# A nanobody interface on a RuvC-like resolvase

An arginine in a helix near the C-terminal end of the target, a RuvC-like resolvase from *Microbacterium*, offers a binder several kinds of chemistry: a positive charge, hydrogen-bond donors and a long aliphatic stem. The designs below vary a nanobody directed at the surrounding surface. Every structure and binding outcome described here is a computational prediction rather than a measurement.

Target sequence: MTILLSLDPGGTTGYSVWHYGVVTPLNLIEHGQIPGGLDGFVSWARGFQTRQHIDEIVAEDFVDDGRTVSPDVTPLLIKGAVIDRWSDSDVQITWQLNTYKAHADDILLKRVGFWFVGQEHARDSARHAIAYLKVRDHRPTMKRIWPPKPRTRTAAA

Starting nanobody: QVQLQESGGGLVQAGGSLRLSCTASGRLSDDYAMGWFRQAPGKDREFVAAIAESSGKTDNAGSVKGRFTISRDNAKNTVYLQMNSLKPEDTAVYYCAALNLLLPGLLTSAMYWGQGTQVTVSS

Folding the sequences together gives this model.
């Protein structure tokens, strides 16, 4: 079983923790939101690392498109904190563009049971976790989230 | 209908080994996995291991990785859980289950259950 931490960094960081395996599809362990920007994230990460083993991280990347004079750099600071804490470990870190969230819209999240009421940022972390496994063609997760159409019984019909 | 029958539970000393068996009556589609869950007193059922019907590939929970091995004998229609290096915290009722991998959640995907077999690990 692989343990995946998914992050949506910001002034309030969304997170979700998942397990998946060769046989088993993506399943939720926990989710939440972390207020307080960089300081909140660093404090949370220190406690989290002592209580939860992880193998992989997927997180939304920071992109400066050059159009904003003073962009909010909180996600960039959190990216630095993630790298500082986990880059010298066995944990594999993957950065995804915000456009990856399009793989898992609200209808999909509600259908598969990952609609976290009142936790928009945690939901966005779930979108990144689903996109991460879709891009990797994780077959058990793909079958559950995008199942083939049910087959009609030919012997009875 | 698939019926599942476990056997092989019992009392064992810490550090010992035990093998559970689960015999299935009936046939499962390729979308199924056979698996083991356990339930300690006052706790929820938790996933232990699964083996895919179609590929024979396996998954283990992190808490039993390297100690427990799931395997299958297709000729006997039987799934095994080999439990090594047993600890008192492994004490539970162990359930065999048939999991529909198209359904959400490990516990809610279990369409068929055995009656369970007690495993007790003494220190």
């Amino acid at each position: 079983m692989t343990i995946l931490l998914s992050l949506d960094p910001g002034g309030t960081t969304g997170y979700s923790v998942w397990h998946y395996g060769v046989v088993t599809p993506l399943n939720l362990i926990e989710h939440g939101q972390i207020p307080g920007g960089l300081d909140g994230f660093v404090s949370w990460a220190r406690g989290f690392q002592t209580r939860q083993h992880i193998d992989e991280i997927v997180a939304e990347d920071f992109v400066d498109d050059g159009r904003t004079v003073s962009p909010d750099v909180t996600p960039l600071l959190i990216k630095g904190a993630v790298i500082d804490r986990w880059s010298d470990s066995d944990v594999q870190i993957t950065w995804q563009l915000n456009t990856y969230k399009a793989h898992a819209d609200d209808i999909l999240l509600k259908r598969v049971g990952f609609w976290f009421v009142g936790q928009e940022h945690a939901r966005d972390s779930a979108r990144h976790a689903i996109a991460y496994l879709k891009v990797r063609d994780h077959r058990p997760t793909m079958k559950r989230i995008w199942p083939p159409k049910p087959r009609t019984r030919t012997a009875a019909a | 209908q698939v019926q599942l029958q476990e056997s092989g539970g019992g009392l064992v000393q810490a550090g010992g080994s035990l093998r559970l068996s689960c015999t299935a009556s009936g046939r499962l589609s390729d979308d199924y996995a056979m698996g083991w869950f356990r339930q300690a007193p006052g706790k929820d059922r938790e996933f232990v291991a699964a083996i895919a019907e179609s590929s024979g590939k396996t998954d283990n929970a992190g808490s039993v990785k390297g100690r427990f091995t799931i395997s299958r004998d297709n000729a006997k229609n039987t799934v095994y859980l080999q439990m090594n290096s047993l600890k008192p915290e492994d004490t539970a009722v162990y359930y065999c289950a048939a999991l529909n991998l198209l359904l959400p959640g490990l516990l809610t995907s279990a369409m068929y259950w055995g009656q369970g077999t007690q495993v007790t690990v003494s220190s």

Numbering is sequential along each chain and follows no antibody scheme. Initially, the nanobody's CDR2 lies against the target loop from Gly21 to Thr24, while CDR1 and CDR3 both reach target Lys143. Each replacement is made in the baseline, the best nanobody so far.

## The CDR2 aspartate and the middle of CDR3

Versus the starting baseline, the design combining p.Asp59Tyr and p.Gly105Ser is predicted to be a much weaker binder. In CDR2, Asp59 hydrogen-bonds to the backbone of target Val22, Val23 and Thr24, and to the Thr24 side chain. In CDR3, the Gly105 backbone bonds to target Asn27. Tyrosine probably cannot reproduce the carboxylate's network, but the variant has no reliable pose and neither replacement is tested alone.

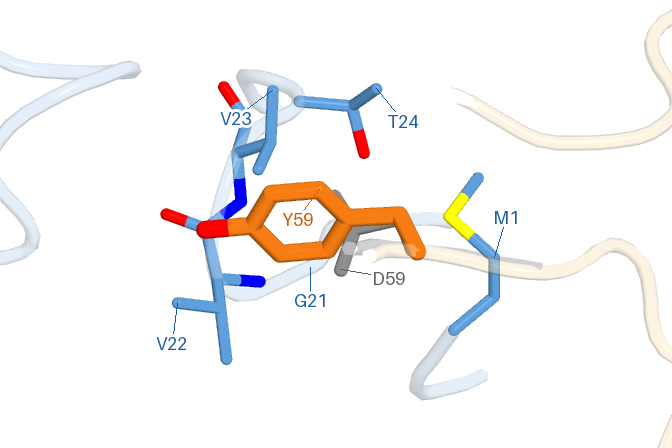
The p.Asp59Tyr replacement, laid onto the earlier pose near target Met1 and Gly21 to Thr24, with the old side chain gray, the new one orange and target residues blue. The close-ups each come from a single predicted structure, whose polar contacts are dashed; a bond that most other predictions lack is treated as absent in the text.

With p.Leu102Glu and p.Gly105Ser, both in CDR3, the modelled complex seems far more loosely bound. Leu102 originally rests against target Lys143. Glutamate could in principle pair with that lysine, but no dependable pose emerges. The serine shared with the previous design may restrict a turn that needs glycine, although its part remains unproven.

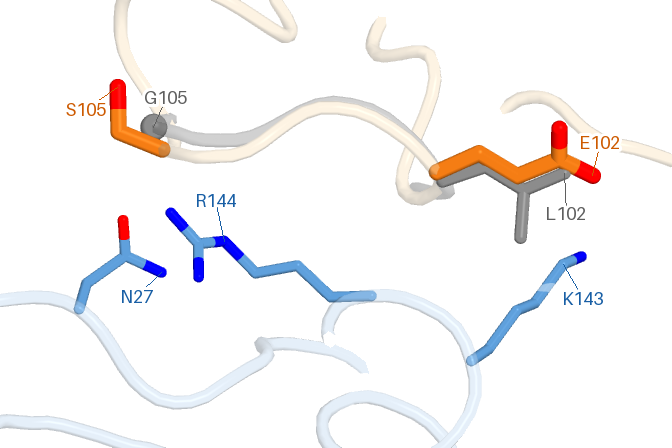
The p.Leu102Glu and p.Gly105Ser replacements, with target Asn27, Lys143 and Arg144.

When p.Pro104Lys is introduced into the baseline, predicted binding declines sharply. This CDR3 proline only grazes target Val112 and Arg144, the helical arginine, and the lysine variant cannot be placed with confidence. Losing the ring may loosen the loop, and a positive charge may sit poorly near the arginine. The starting design remains the baseline.

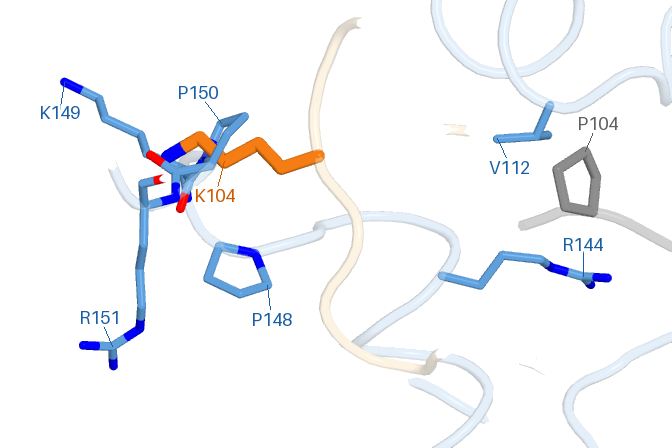
The p.Pro104Lys replacement, laid onto the earlier pose near target Val112, Arg144 and Pro148 to Arg151.

## CDR1 and the far end of CDR3

Incorporating p.Ala33Ile is expected to boost affinity, and this design becomes the baseline. In CDR1, alanine makes glancing contact with target Val23, and the larger isoleucine also brushes Pro25. The pose shifts: binder Asp31 and Leu101 settle against target Lys143, and framework Phe47 meets target His19. Binder Leu106 leaves that histidine, and Gly105 loses its bond to target Asn27. The benefit may owe more to this repositioning than to isoleucine's own light contacts.

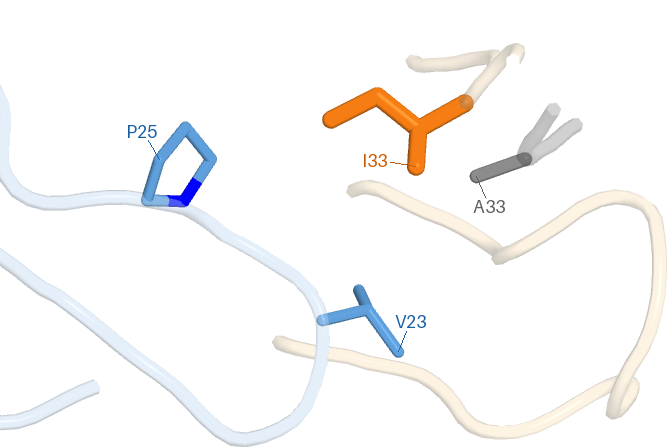
The p.Ala33Ile replacement, with target Val23 and Pro25.

Carrying p.Ala110Gln, the binder is predicted to attach with about equal firmness, so the baseline stands. At this CDR3 position, both alanine and glutamine merely skim target Arg144. The added amide apparently finds no useful partner.

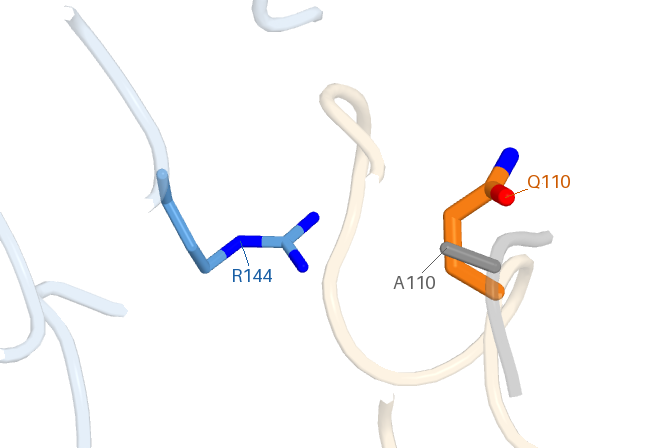
The p.Ala110Gln replacement, with target Arg144.

Versus the baseline, the p.Ala110Trp design is computed to be much the stronger binder, and it is carried forward. Tryptophan exchanges alanine's faint contact with target Arg144 for a faint one with Thr24, which alone explains little. Elsewhere, binder Leu99, Leu101 and Leu106 gain packing against target Arg144, Pro140 and Val112, respectively, suggesting that the bulky ring helps seat CDR3. The gain comes even though binder Asp31 loses its packing and salt bridge with target Lys143.

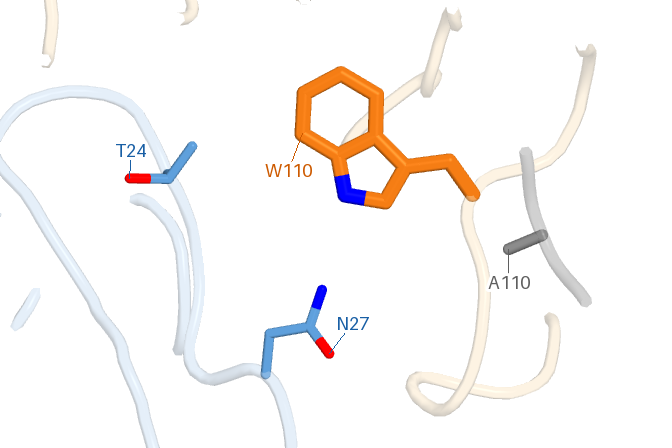
The p.Ala110Trp replacement, with the old binder laid onto the new pose near target Thr24 and Asn27.

## Nonpolar contacts of CDR3 and CDR2

With p.Leu106Phe, the modelled complex seems about as tightly bound as before, and leucine is retained. The aromatic ring extends this CDR3 contact from target Val112 to Arg111 and Gly113, while the backbone bond to target Arg144 persists. Binder Thr108, however, loses its own contact with Gly113, so the changes may cancel.

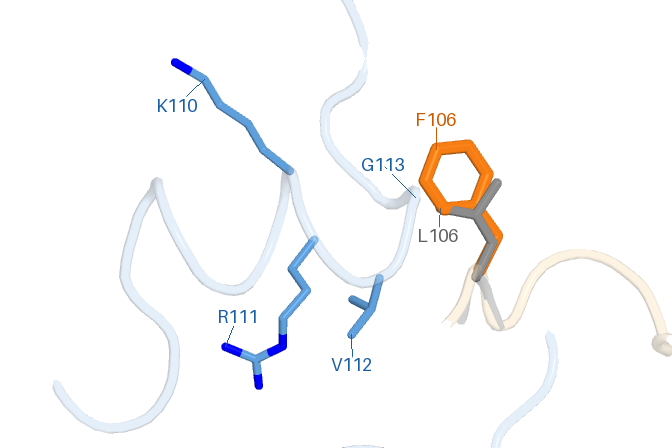
The p.Leu106Phe replacement, with target Lys110, Arg111, Val112 and Gly113.

When p.Ala52Glu is introduced, predicted binding holds roughly steady, and the replacement is not kept. Both side chains at this CDR2 position lie against target Val23. Binder Ile33 also closes on that valine and Asp31 regains its salt bridge to target Lys143, while binder Leu101 leaves target Pro140. The rearrangement brings no evident net benefit.

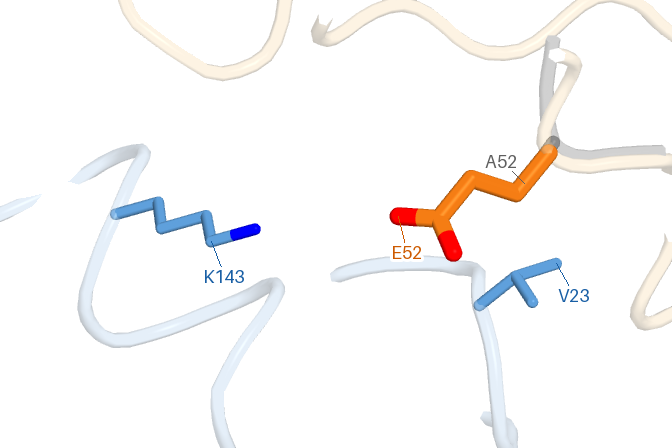
The p.Ala52Glu replacement, with target Val23 and Lys143.

Incorporating p.Leu99Phe and p.Leu107Phe in CDR3 is expected to reduce affinity greatly. Residue 99 keeps target Pro25 but loses Arg144. Residue 107 stays against target Phe114, Arg144 and Ile145, yet gives up its packing and backbone hydrogen bond with Val112. Binder Leu102, Leu106 and Thr108 also lose contacts. The rings may be too bulky for the loop to lie closely, though their effects cannot be separated, and both leucines stay.

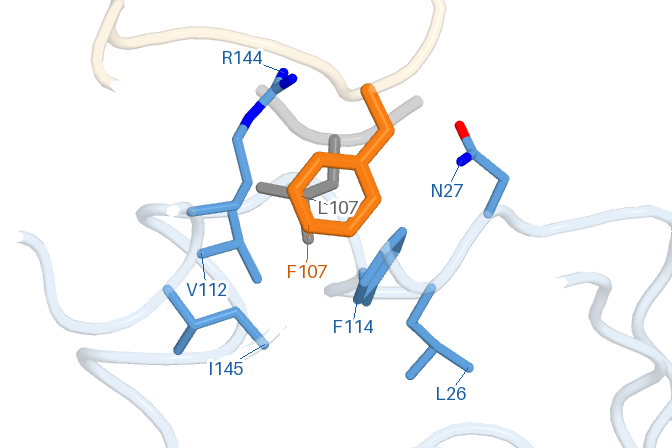
The p.Leu107Phe replacement, with target residues including Val112, Phe114, Arg144 and Ile145.

## CDR3 beside target Lys143 and Arg144

Carrying p.Leu102Arg and p.Met111Asp, the binder is predicted to attach far more firmly, and both replacements enter the baseline. Where methionine scarcely reaches target Arg144, Asp111 forms a salt bridge with it. Arg102 gives up leucine's packing against target Lys143 and Pro148, keeping only a trace of the latter. Binder Gly105 gains a backbone-to-backbone bond with target Arg144, Pro104 meets target Pro147, and Asp31 again pairs with target Lys143, although binder Leu101 and Leu103 lose contacts. The charge pair at Asp111 is a plausible explanation, but no design isolates it.

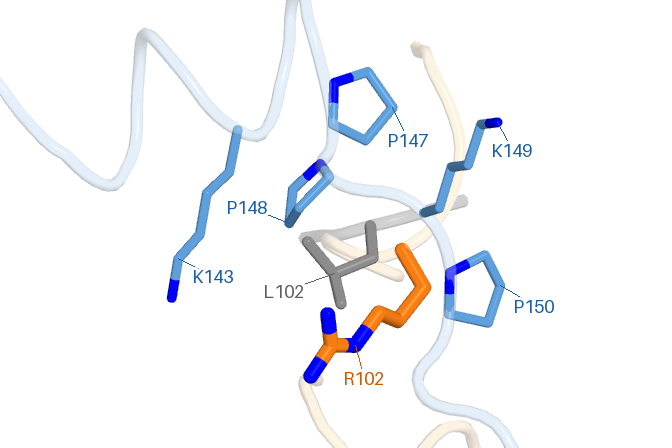
The p.Leu102Arg replacement, with target Lys143 and Pro147 to Pro150.

## The pocket at target Val112 and the loop at target Val23

Versus this baseline, the design with p.Leu107Gly and p.Thr108Arg is predicted to be a far weaker binder and is set aside. In the baseline, Leu107 now sits in a hydrophobic pocket of target Trp18, Leu26, Val112, Ile130 and Ile145, with its backbone bonded to those of target Leu28 and Val112. Glycine retains only marginal contacts. Arg108 keeps threonine's contact with target Leu28 but not with Gly113. Emptying the pocket is the likelier cause, although the arginine may contribute.

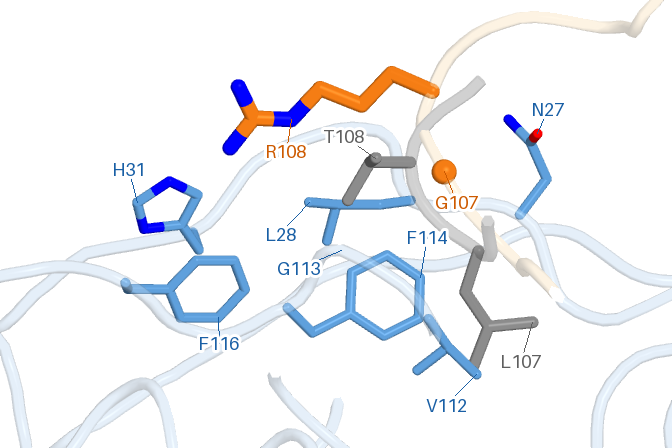
The p.Leu107Gly and p.Thr108Arg replacements, with target residues including Asn27, Leu28 and Val112 to Phe114.

With p.Ser109Phe, the modelled complex seems much more loosely bound, so serine stays. Its backbone hydrogen-bonds to target Arg144, whereas phenylalanine finds no consistent target contact. The backbones of binder Asn100 and Leu103 gain bonds to the arginine, but Leu107 loses target Trp18, Leu26 and its bond to Leu28. A large side chain here appears to disturb the seating of that nearby leucine.

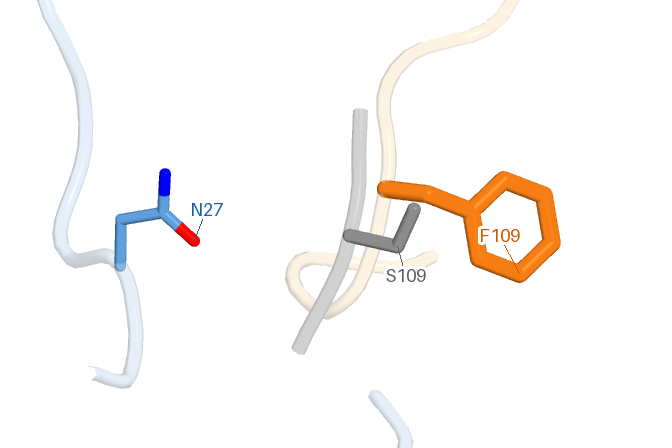
The p.Ser109Phe replacement, with target Asn27.

When p.Ala52Ile and p.Asp59Leu are introduced into CDR2, predicted binding declines steeply, and neither is kept. The variant has no trustworthy pose to inspect. Leucine resembles aspartate in shape, but its side chain cannot accept hydrogen bonds from the target loop at Val22 to Thr24. Since position 52 tolerates glutamate, suspicion falls mainly on losing Asp59, though branched isoleucine could also crowd target Val23.

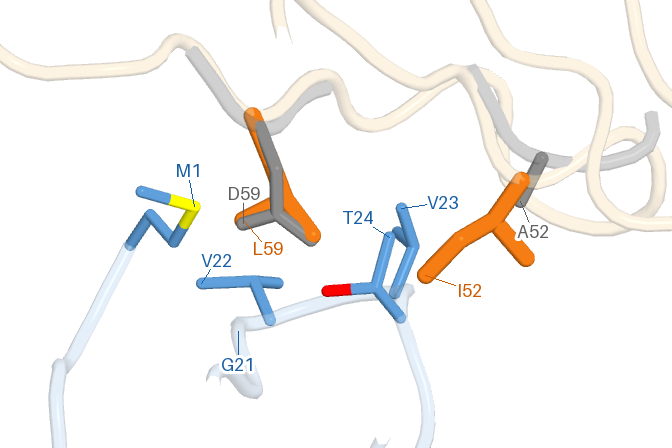
The p.Asp59Leu and p.Ala52Ile replacements, laid onto the earlier pose near target Met1 and Gly21 to Thr24.

Incorporating p.Leu107Trp is expected to reduce affinity substantially, leaving the baseline unchanged. Tryptophan keeps the backbone bond to target Val112 and lies against Val112, Phe114, Arg144 and Ile145. It loses target Trp18, Leu26 and Ile130, along with the bond to Leu28. This single replacement suggests that the pocket selects for size and shape as well as hydrophobicity.

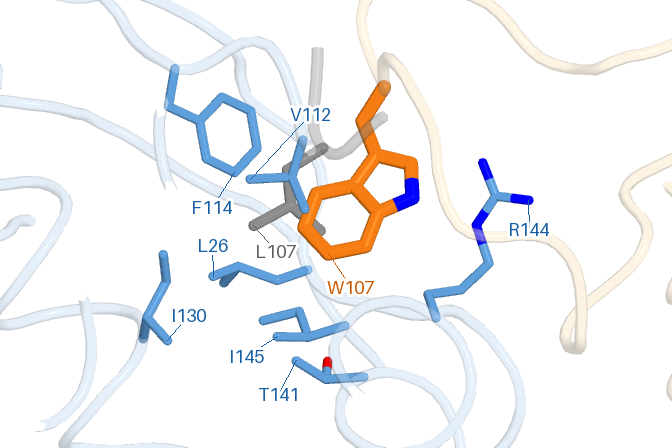
The p.Leu107Trp replacement, with target residues including Leu26, Val112, Phe114, Ile130 and Ile145.

Carrying p.Ser55Gly and p.Leu107Gly, the binder is predicted to attach far less firmly. In CDR2, Ser55 has only a fleeting contact with target Val23 to lose. Gly107 again forfeits the pocket and its backbone bonds. Similar outcomes with different accompanying replacements point toward the missing leucine, although glycine is never tested alone there.

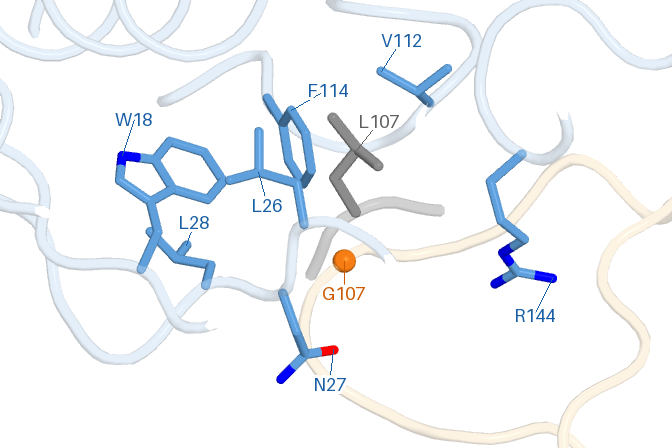
The p.Leu107Gly replacement, with target residues including Trp18, Leu26, Leu28 and Val112.

## The interface as a whole

The best design overall carries p.Ala33Ile, p.Leu102Arg, p.Ala110Trp and p.Met111Asp. It is predicted to bind far better than the starting nanobody, and its interface is modelled with confidence.

Final nanobody: QVQLQESGGGLVQAGGSLRLSCTASGRLSDDYIMGWFRQAPGKDREFVAAIAESSGKTDNAGSVKGRFTISRDNAKNTVYLQMNSLKPEDTAVYYCAALNLRLPGLLTSWDYWGQGTQVTVSS

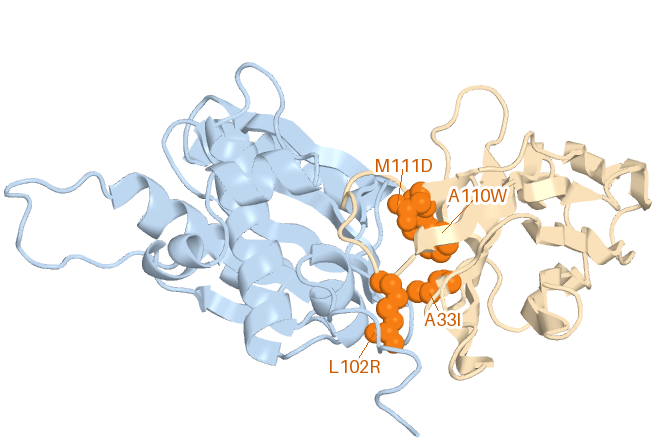
The final complex, with the target pale blue, the binder pale orange and side chains that differ from the start as orange spheres.

The predictions favor a binder with leucine at 107 to fill the target's hydrophobic pocket and aspartate at 59 to accept hydrogen bonds from the target loop at Val22 to Thr24. Around target Arg144, they favor a CDR3 that supplies backbone hydrogen bonds, Leu99 for packing and Asp111 for charge pairing, the last tested only alongside Arg102. Isoleucine at 33 and tryptophan at 110 appear to help indirectly, by adjusting how the binder sits.

Glutamate at 52, phenylalanine at 106 and glutamine at 110 bring no clear predicted gain. The models argue directly against lysine at 104, tryptophan at 107 and phenylalanine at 109. On the less certain evidence of paired replacements, they also discourage removing the Asp59 carboxylate, shrinking Leu107 to glycine, and introducing serine at 105, glutamate at 102 or phenylalanines at 99 and 107.